# Minibinder variants against a Pyramidobacter SUI1 domain-containing protein

The target was a SUI1 domain-containing protein from Pyramidobacter, possibly just one domain of it.

Target sequence: MGLSREPARLSAKEPSRADAEPARDHALETAPLRLFLERKGRSGKNVTRLAGLPSGERSSRLVKELKQNLGCGAAIEEEDVFFQGDQRARLSKLLKDLGARNVKIV

Starting binder: RLRFVFEPGDNAEELFDLFWPFLEEYEPVGPGLIEELRRAMQEDPRAGARRMEEVIARARAAA

Co-folded model of the target and the binder:
């Protein structure tokens, strides 16, 4: 009998971790992320370009997290994100740690 | 438009170091503008970042 009054809506972890962020986790997991090393300016300074991020606030929050972990400057233009220096290896690892599965260094 | 990611705790040197390569691509920058931008970043990093974004945008539109 379904008499458990504790209609455990509380235990109804329906918004469980499994369901909490399906779109966010799925979008990052499948995003075709590409990391490019670019040299900019007359001095040829290294800048790492990350392409392929989904649009939206979730990616904006991700960029802030990546920037904080790298401890370097970052900028956004349209759908590209730029990081100071050659951050390809560190970004590849960070993105994979956060759930990305389609990350390539180009 | 290029837009710098500014977070509380960011320092001016990090932003300036990222900004410089983007500007150099479009126009040579004289020592007066360099010093002006550096000072602006040191005095108010948020306002300085907006100033640098405007400078880059203007340079790109002229290119």
């Amino acid at each position: 009998m379904g008499l458990s009054r504790e209609p455990a809506r509380l235990s109804a972890k329906e918004p469980s971790r499994a369901d909490a962020e399906p779109a966010r986790d799925h979008a990052l997991e499948t995003a075709p992320l590409r990391l490019f090393l670019e040299r900019k300016g007359r001095s040829g300074k290294n800048v790492t370009r990350l392409a392929g991020l989904p649009s939206g606030e979730r990616s904006s929050r991700l960029v802030k997290e990546l920037k904080q972990n790298l401890g370097c400057g970052a900028a956004i233009e349209e759908e590209d994100v730029f990081f100071q220096g050659d951050q390809r290896a560190r970004l590849s690892k960070l993105l994979k740690d956060l759930g990305a599965r389609n990350v390539k260094i180009v | 438009r290029l837009r710098f990611v500014f977070e509380p705790g960011d320092n001016a040197e990090e932003l300036f170091d990222l900004f410089w390569p983007f500007l150099e691509e479009y126009e040579p920058v004289g020592p007066g503008l360099i010093e002006e931008l550096r000072r602006a970043m040191q005095e108010d990093p948020r306002a300085g970042a907006r100033r640098m974004e405007e400078v880059i945008a203007r340079a790109r539109a002229a290119a």

All structures and outcomes described here were computed, and none was confirmed by experiment.

## 1. L15T

Binder L15, in the first helix, had no consistent contact with the target. With L15T applied, predicted binding was roughly maintained. Threonine found no partner either, which probably explained the indifference, and the starting design remained the baseline.

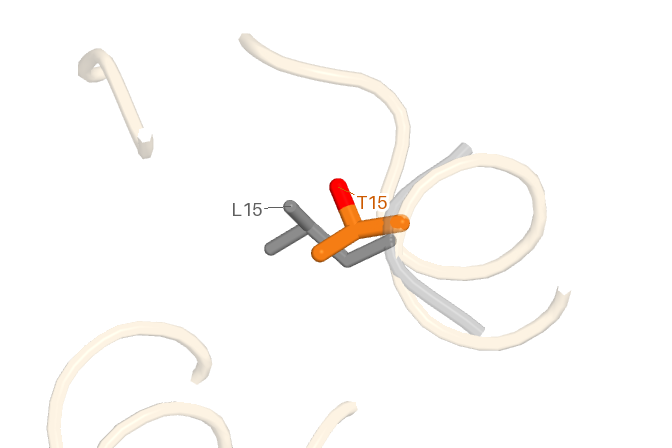
L15T, with no target residue near enough to draw; close-ups show old side chains in gray, new ones in orange and target residues in blue. In every panel, a dashed line is a polar contact in that particular model; only those that persist from model to model count as bonds in the text.

## 2. R3E/E14F/E24M

Binder R3, in the strand, hydrogen-bonded backbone to backbone with target I76. In the first helix, E14 grazed target G71, C72, G73 and Q84, while E24 lay against G41 and hydrogen-bonded to R42 and S43.

The computed outcome was a severely destabilized complex, and the variant was dropped. It could not be placed reliably on the target. Methionine cannot reproduce a carboxylate's hydrogen bonds, but either of the other replacements could also have been responsible.

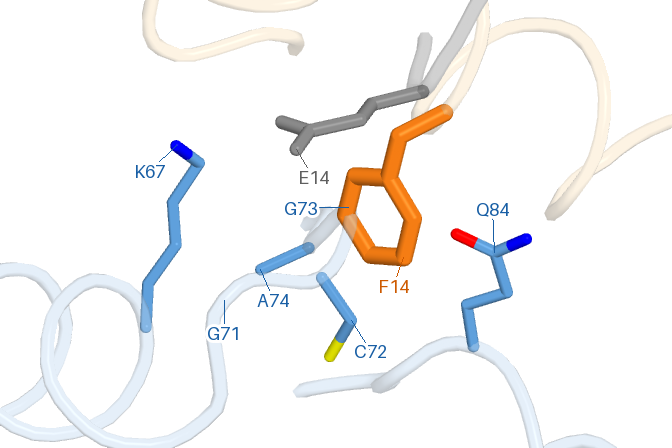
E14F, laid onto the earlier design's pose, with target K67, G71, C72, G73, A74 and Q84.

## 3. E25W

Binder E25, in the first helix, formed a salt bridge with target K40. Predicted binding of the E25W variant was far weaker than the baseline's. No credible arrangement of the complex emerged, and the glutamate stayed. Tryptophan removed the charge and added a bulky ring, either of which might have disturbed the fit beside the lysine.

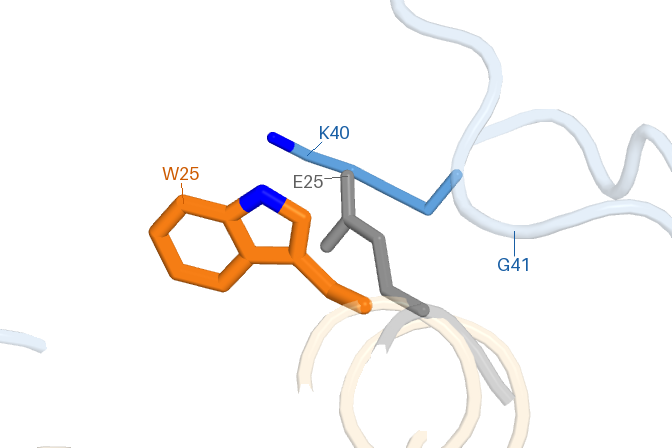
E25W beside target K40 and G41.

## 4. F22L

Binder F22, also in the first helix, rested against target K40 and F82. F22L made modelled binding much weaker and was discarded. The binder's position became uncertain. Leucine is hydrophobic too, so the site seemed to need the reach or flat face of a ring against the aromatic F82 and the lysine's hydrocarbon stem.

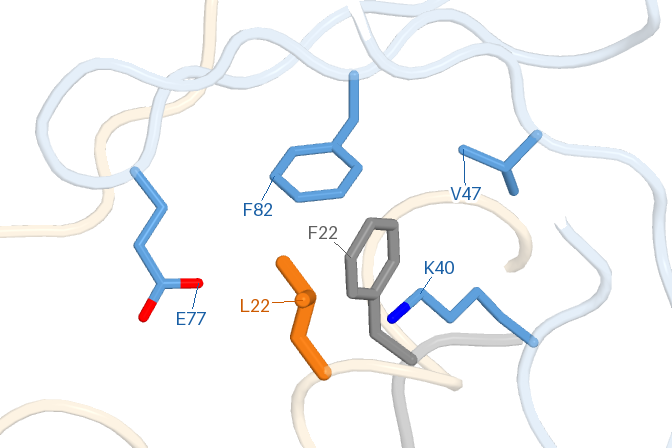
F22L with target K40, V47, E77 and F82.

## 5. W20Y/P21A/M52A

Binder W20 in the first helix and M52 in the third made no lasting target contact. P21 touched target K40 and K45 and shared a backbone hydrogen bond with G41.

The predicted affinity of this variant exceeded that of the baseline, and it became the new baseline. Y20 and A52 stayed off the interface, and A21 kept only the K40 contact. Binder L2 also lost target A75, and binder L18 lost Q84, so the contacts did not explain the gain. Removing a proline may have made the helix more regular, but no replacement was isolated.

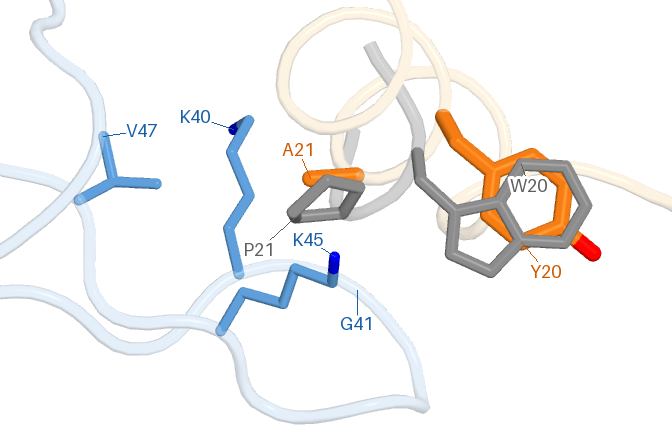
P21A and W20Y with target K40, G41, K45 and V47.

## 6. P28S

Binder P28, in the loop after the first helix, only brushed target R42. The binder with P28S about matched the baseline in the prediction and was not kept. Serine lost that touch, while binder L2 and D17 picked up target A75 and Q84, respectively. The proline's contact apparently counted for little.

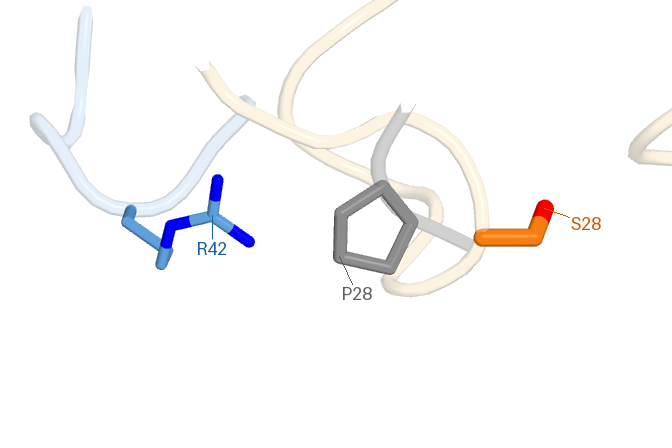
P28S near target R42.

## 7. R60K

Binder R60, in the third helix, formed a salt bridge with target E77. With R60K applied, predicted binding was reduced, so arginine was retained. Lysine still made the bridge, which suggested that charge alone was not enough. Arginine's longer reach and broad guanidinium group may have engaged the carboxylate better.

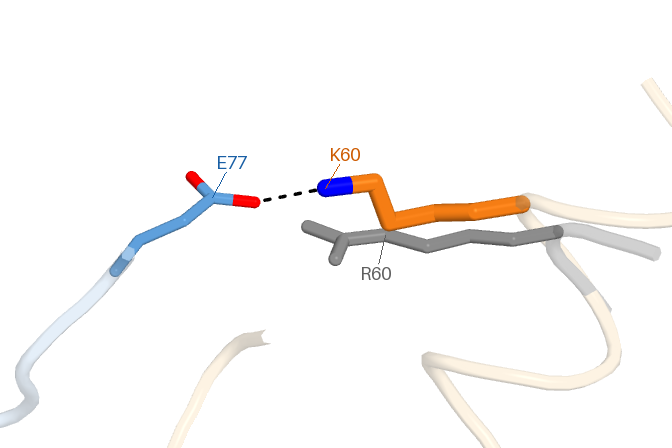
R60K opposite target E77.

## 8. L15T

In the baseline carrying W20Y/P21A/M52A, binder L15 still had no regular partner on the target. This time the computed outcome of L15T was a greatly stabilized complex, and the variant became the baseline.

T15 sat against target G73 and hydrogen-bonded to its backbone. Binder N11 gained a backbone hydrogen bond with target G71, and binder L18 gained contact with F83 and a hydrogen bond to Q84. Glycine leaves its backbone accessible, which suits a short side chain bearing a hydroxyl. Since the same replacement had been neutral in variant 1, the intervening changes presumably let the helix settle where threonine could reach.

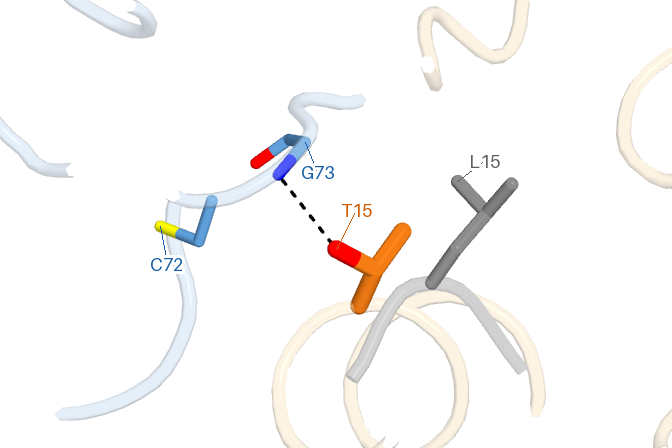
L15T with target C72 and G73.

## 9. F19N

Binder F19, in the first helix, made only glancing contact with target A74. Predicted binding of the F19N variant fell far below the baseline's, and it was set aside. The model found no dependable placement for it. So marginal a contact hardly explained this; the ring may have supported the binder's own core, a job unsuited to a small polar asparagine.

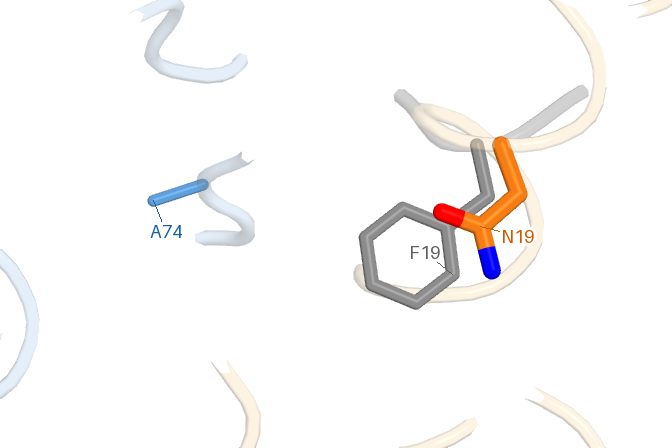
F19N near target A74.

## 10. R3L/E7V/R60K

Binder R3 made its backbone bond to target I76, and R60 paired with E77. Binder E7, in the loop after the strand, formed salt bridges with K64 and K67 on the target's helix.

Together the replacements made modelled binding much weaker, and none was kept. L3 and K60 preserved their interactions, but V7 could only lean on the lysines without pairing with their charges. Binder N11 and T15 lost their hydrogen bonds to target G71 and G73. Those losses may have added to the cost R60K had shown alone.

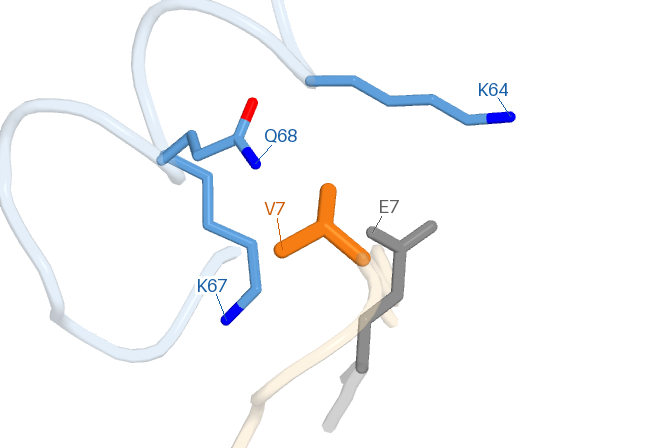
E7V with target K64, K67 and Q68.

## 11. R3Q/F4Y/E25D

In the binder's strand, R3 bonded to the backbone of target I76 and F4 covered A75. Binder E25 lay along target K40 and formed a salt bridge with it.

The predicted affinity of this variant trailed the baseline's, and it went no further. Q3 kept the backbone bond, Y4 shifted to target G73 and A74, and D25 kept the bridge and added a hydrogen bond to G41, but no longer lay along K40. Binder E7 lost target K67, and D10 lost C72. A subtly altered seating was plausible, though no single replacement could be blamed.

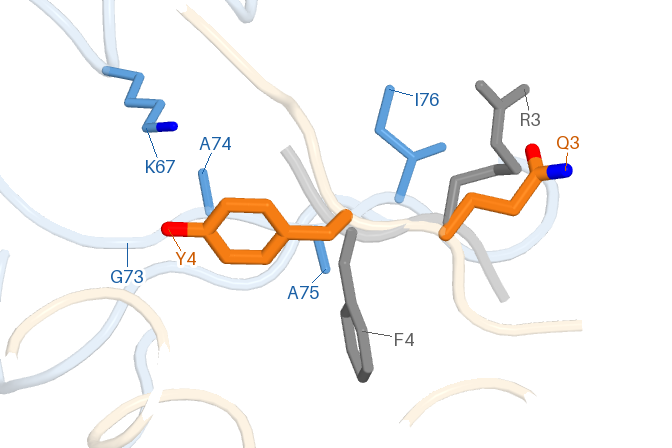
F4Y and R3Q with target K67, G73, A74, A75 and I76.

## 12. V5A/L18K/E24D

Binder V5, in the strand, touched target K67 and I76 and bonded to the backbone of A74. L18 nestled among target V47, A74, A75, F82, F83 and Q84. E24 hydrogen-bonded to target R42 and S43 and formed a salt bridge with R42.

This binder was predicted to underperform the baseline badly and was dropped. Its position on the target was unresolved. Putting a charged lysine into the largely hydrophobic patch around L18 was a likely cause, and alanine offered less surface than V5, but the effects were not separated.

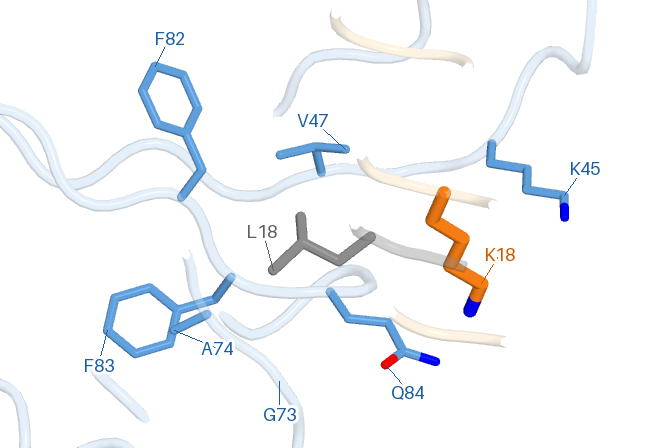
L18K among target K45, V47, G73, A74, F82, F83 and Q84.

## 13. L2F/E7I/E24Q

Binder L2, just before the strand, touched target E77. Binder E7 paired with target K64 and K67, and E24 held the G41–S43 loop.

With these replacements applied, predicted binding was sharply reduced, and the baseline stood. F2 moved to target A75, and I7 touched K64, K67 and Q68 without salt bridges. Q24 kept G41 and a hydrogen bond to S43 but lost R42. Removing acids that faced basic target residues probably hurt, although the phenylalanine may have contributed.

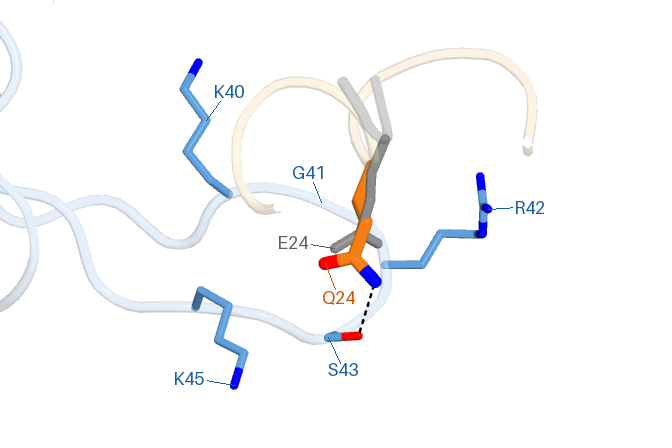
E24Q with target K40, G41, R42, S43 and K45.

## 14. T15V/A21D/P28E

Binder T15 hydrogen-bonded to target G73, A21 rested against K40, and P28 touched R42. The computed outcome was a strongly destabilized complex, and the variant was rejected.

V15, similar in shape to threonine but lacking its hydroxyl, lost the hydrogen bond and merely skimmed G73. D21 exchanged K40 for target K45, and E28 found no stable partner. The missing hydroxyl was one plausible cause, but the replacements could not be disentangled here.

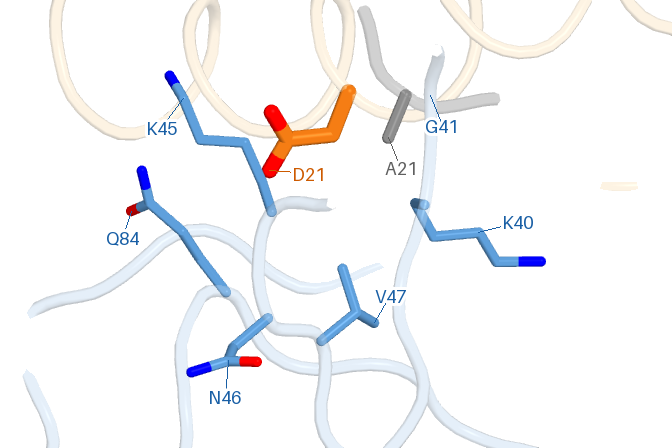
A21D with target K40, G41, K45, N46, V47 and Q84.

## 15. A21D

Here binder A21, resting against target K40, was replaced alone. Predicted binding of the A21D variant was far weaker than the baseline's, so alanine stayed.

D21 again touched target K45 without a salt bridge, while binder E7 lost target K67 and D10 lost C72. Despite the nearby lysines, this spot seemed to prefer a compact nonpolar residue, perhaps because a carboxylate was costly to shield from water. A21D could therefore have accounted for the loss in variant 14, leaving the cost of T15V unknown.

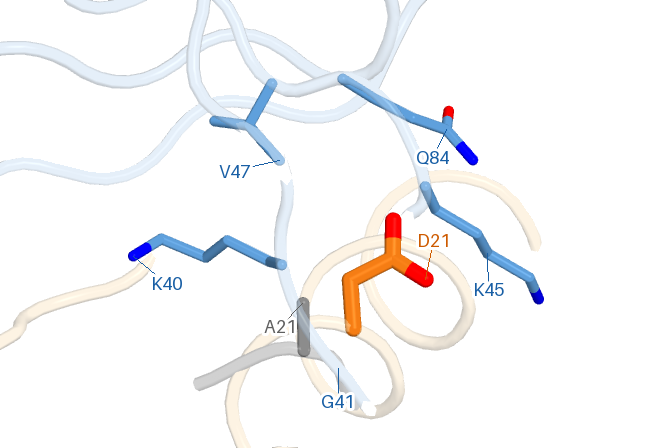
A21D with target K40, G41, K45, V47 and Q84.

## 16. E24D

Binder E24 lay against target G41 and R42, hydrogen-bonded to R42 and S43, and formed a salt bridge with R42. E24D made modelled binding stronger and was carried forward.

D24 gave up the salt bridge but kept the hydrogen bonds and added one from backbone to backbone with R42. Binder F6 and D17 gained target G73 and Q84, respectively, although binder E7 lost K67 and L18 lost V47. The shorter acid probably let the helix sit closer to the target loop. In hindsight, the loss in variant 12 more likely came from V5A, L18K or both.

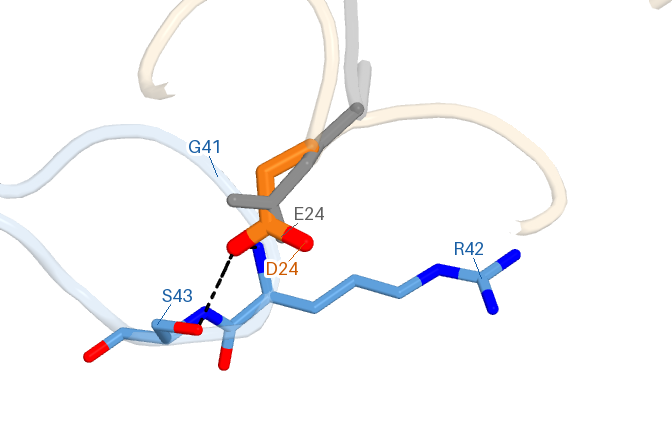
E24D with target G41, R42 and S43.

## The final design

The best design overall carried L15T/W20Y/P21A/E24D/M52A. It was predicted to bind far better than the starting design, with a confidently modelled interface.

Final binder: RLRFVFEPGDNAEETFDLFYAFLDEYEPVGPGLIEELRRAMQEDPRAGARRAEEVIARARAAA

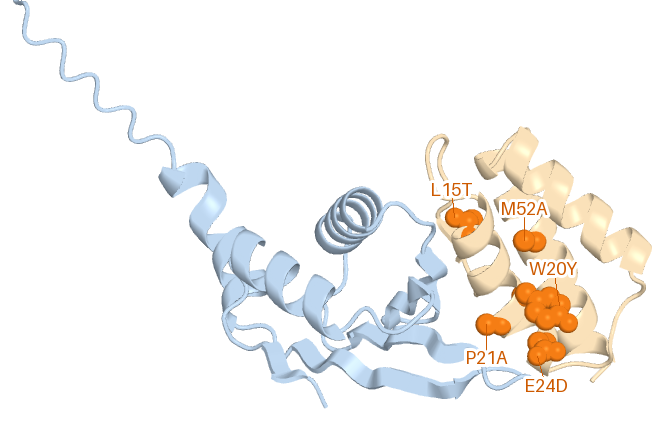
The whole final complex, with the target in pale blue, the binder in pale orange and side chains that differ from the start as orange spheres.

## What this target wants from a binder

The predictions favored a binder whose strand paired with target A74 and I76 through the backbones of V5 and R3, with its first helix lying alongside. At the centre they favored hydrophobic side chains: L18 on the patch around target A74, A75 and F82, and an aromatic F22 against K40 and F82. F19 appeared important too, perhaps for the binder's fold.

Near the target's glycine-containing loops, short side chains did well: threonine at binder position 15 against G73, once the background suited it, and aspartate at 24 against G41–S43. Around the edge, the best design set binder E25 against target K40, D10 against K67, R1 against E78 and R60 against E77, where arginine was preferred to lysine.

The predictions argued against aspartate at binder position 21, tryptophan at 25, leucine at 22 and asparagine at 19. Lysine at 18 and loss of the acid at 7 or 24 also looked unfavorable, though these were seen only in combination with other replacements.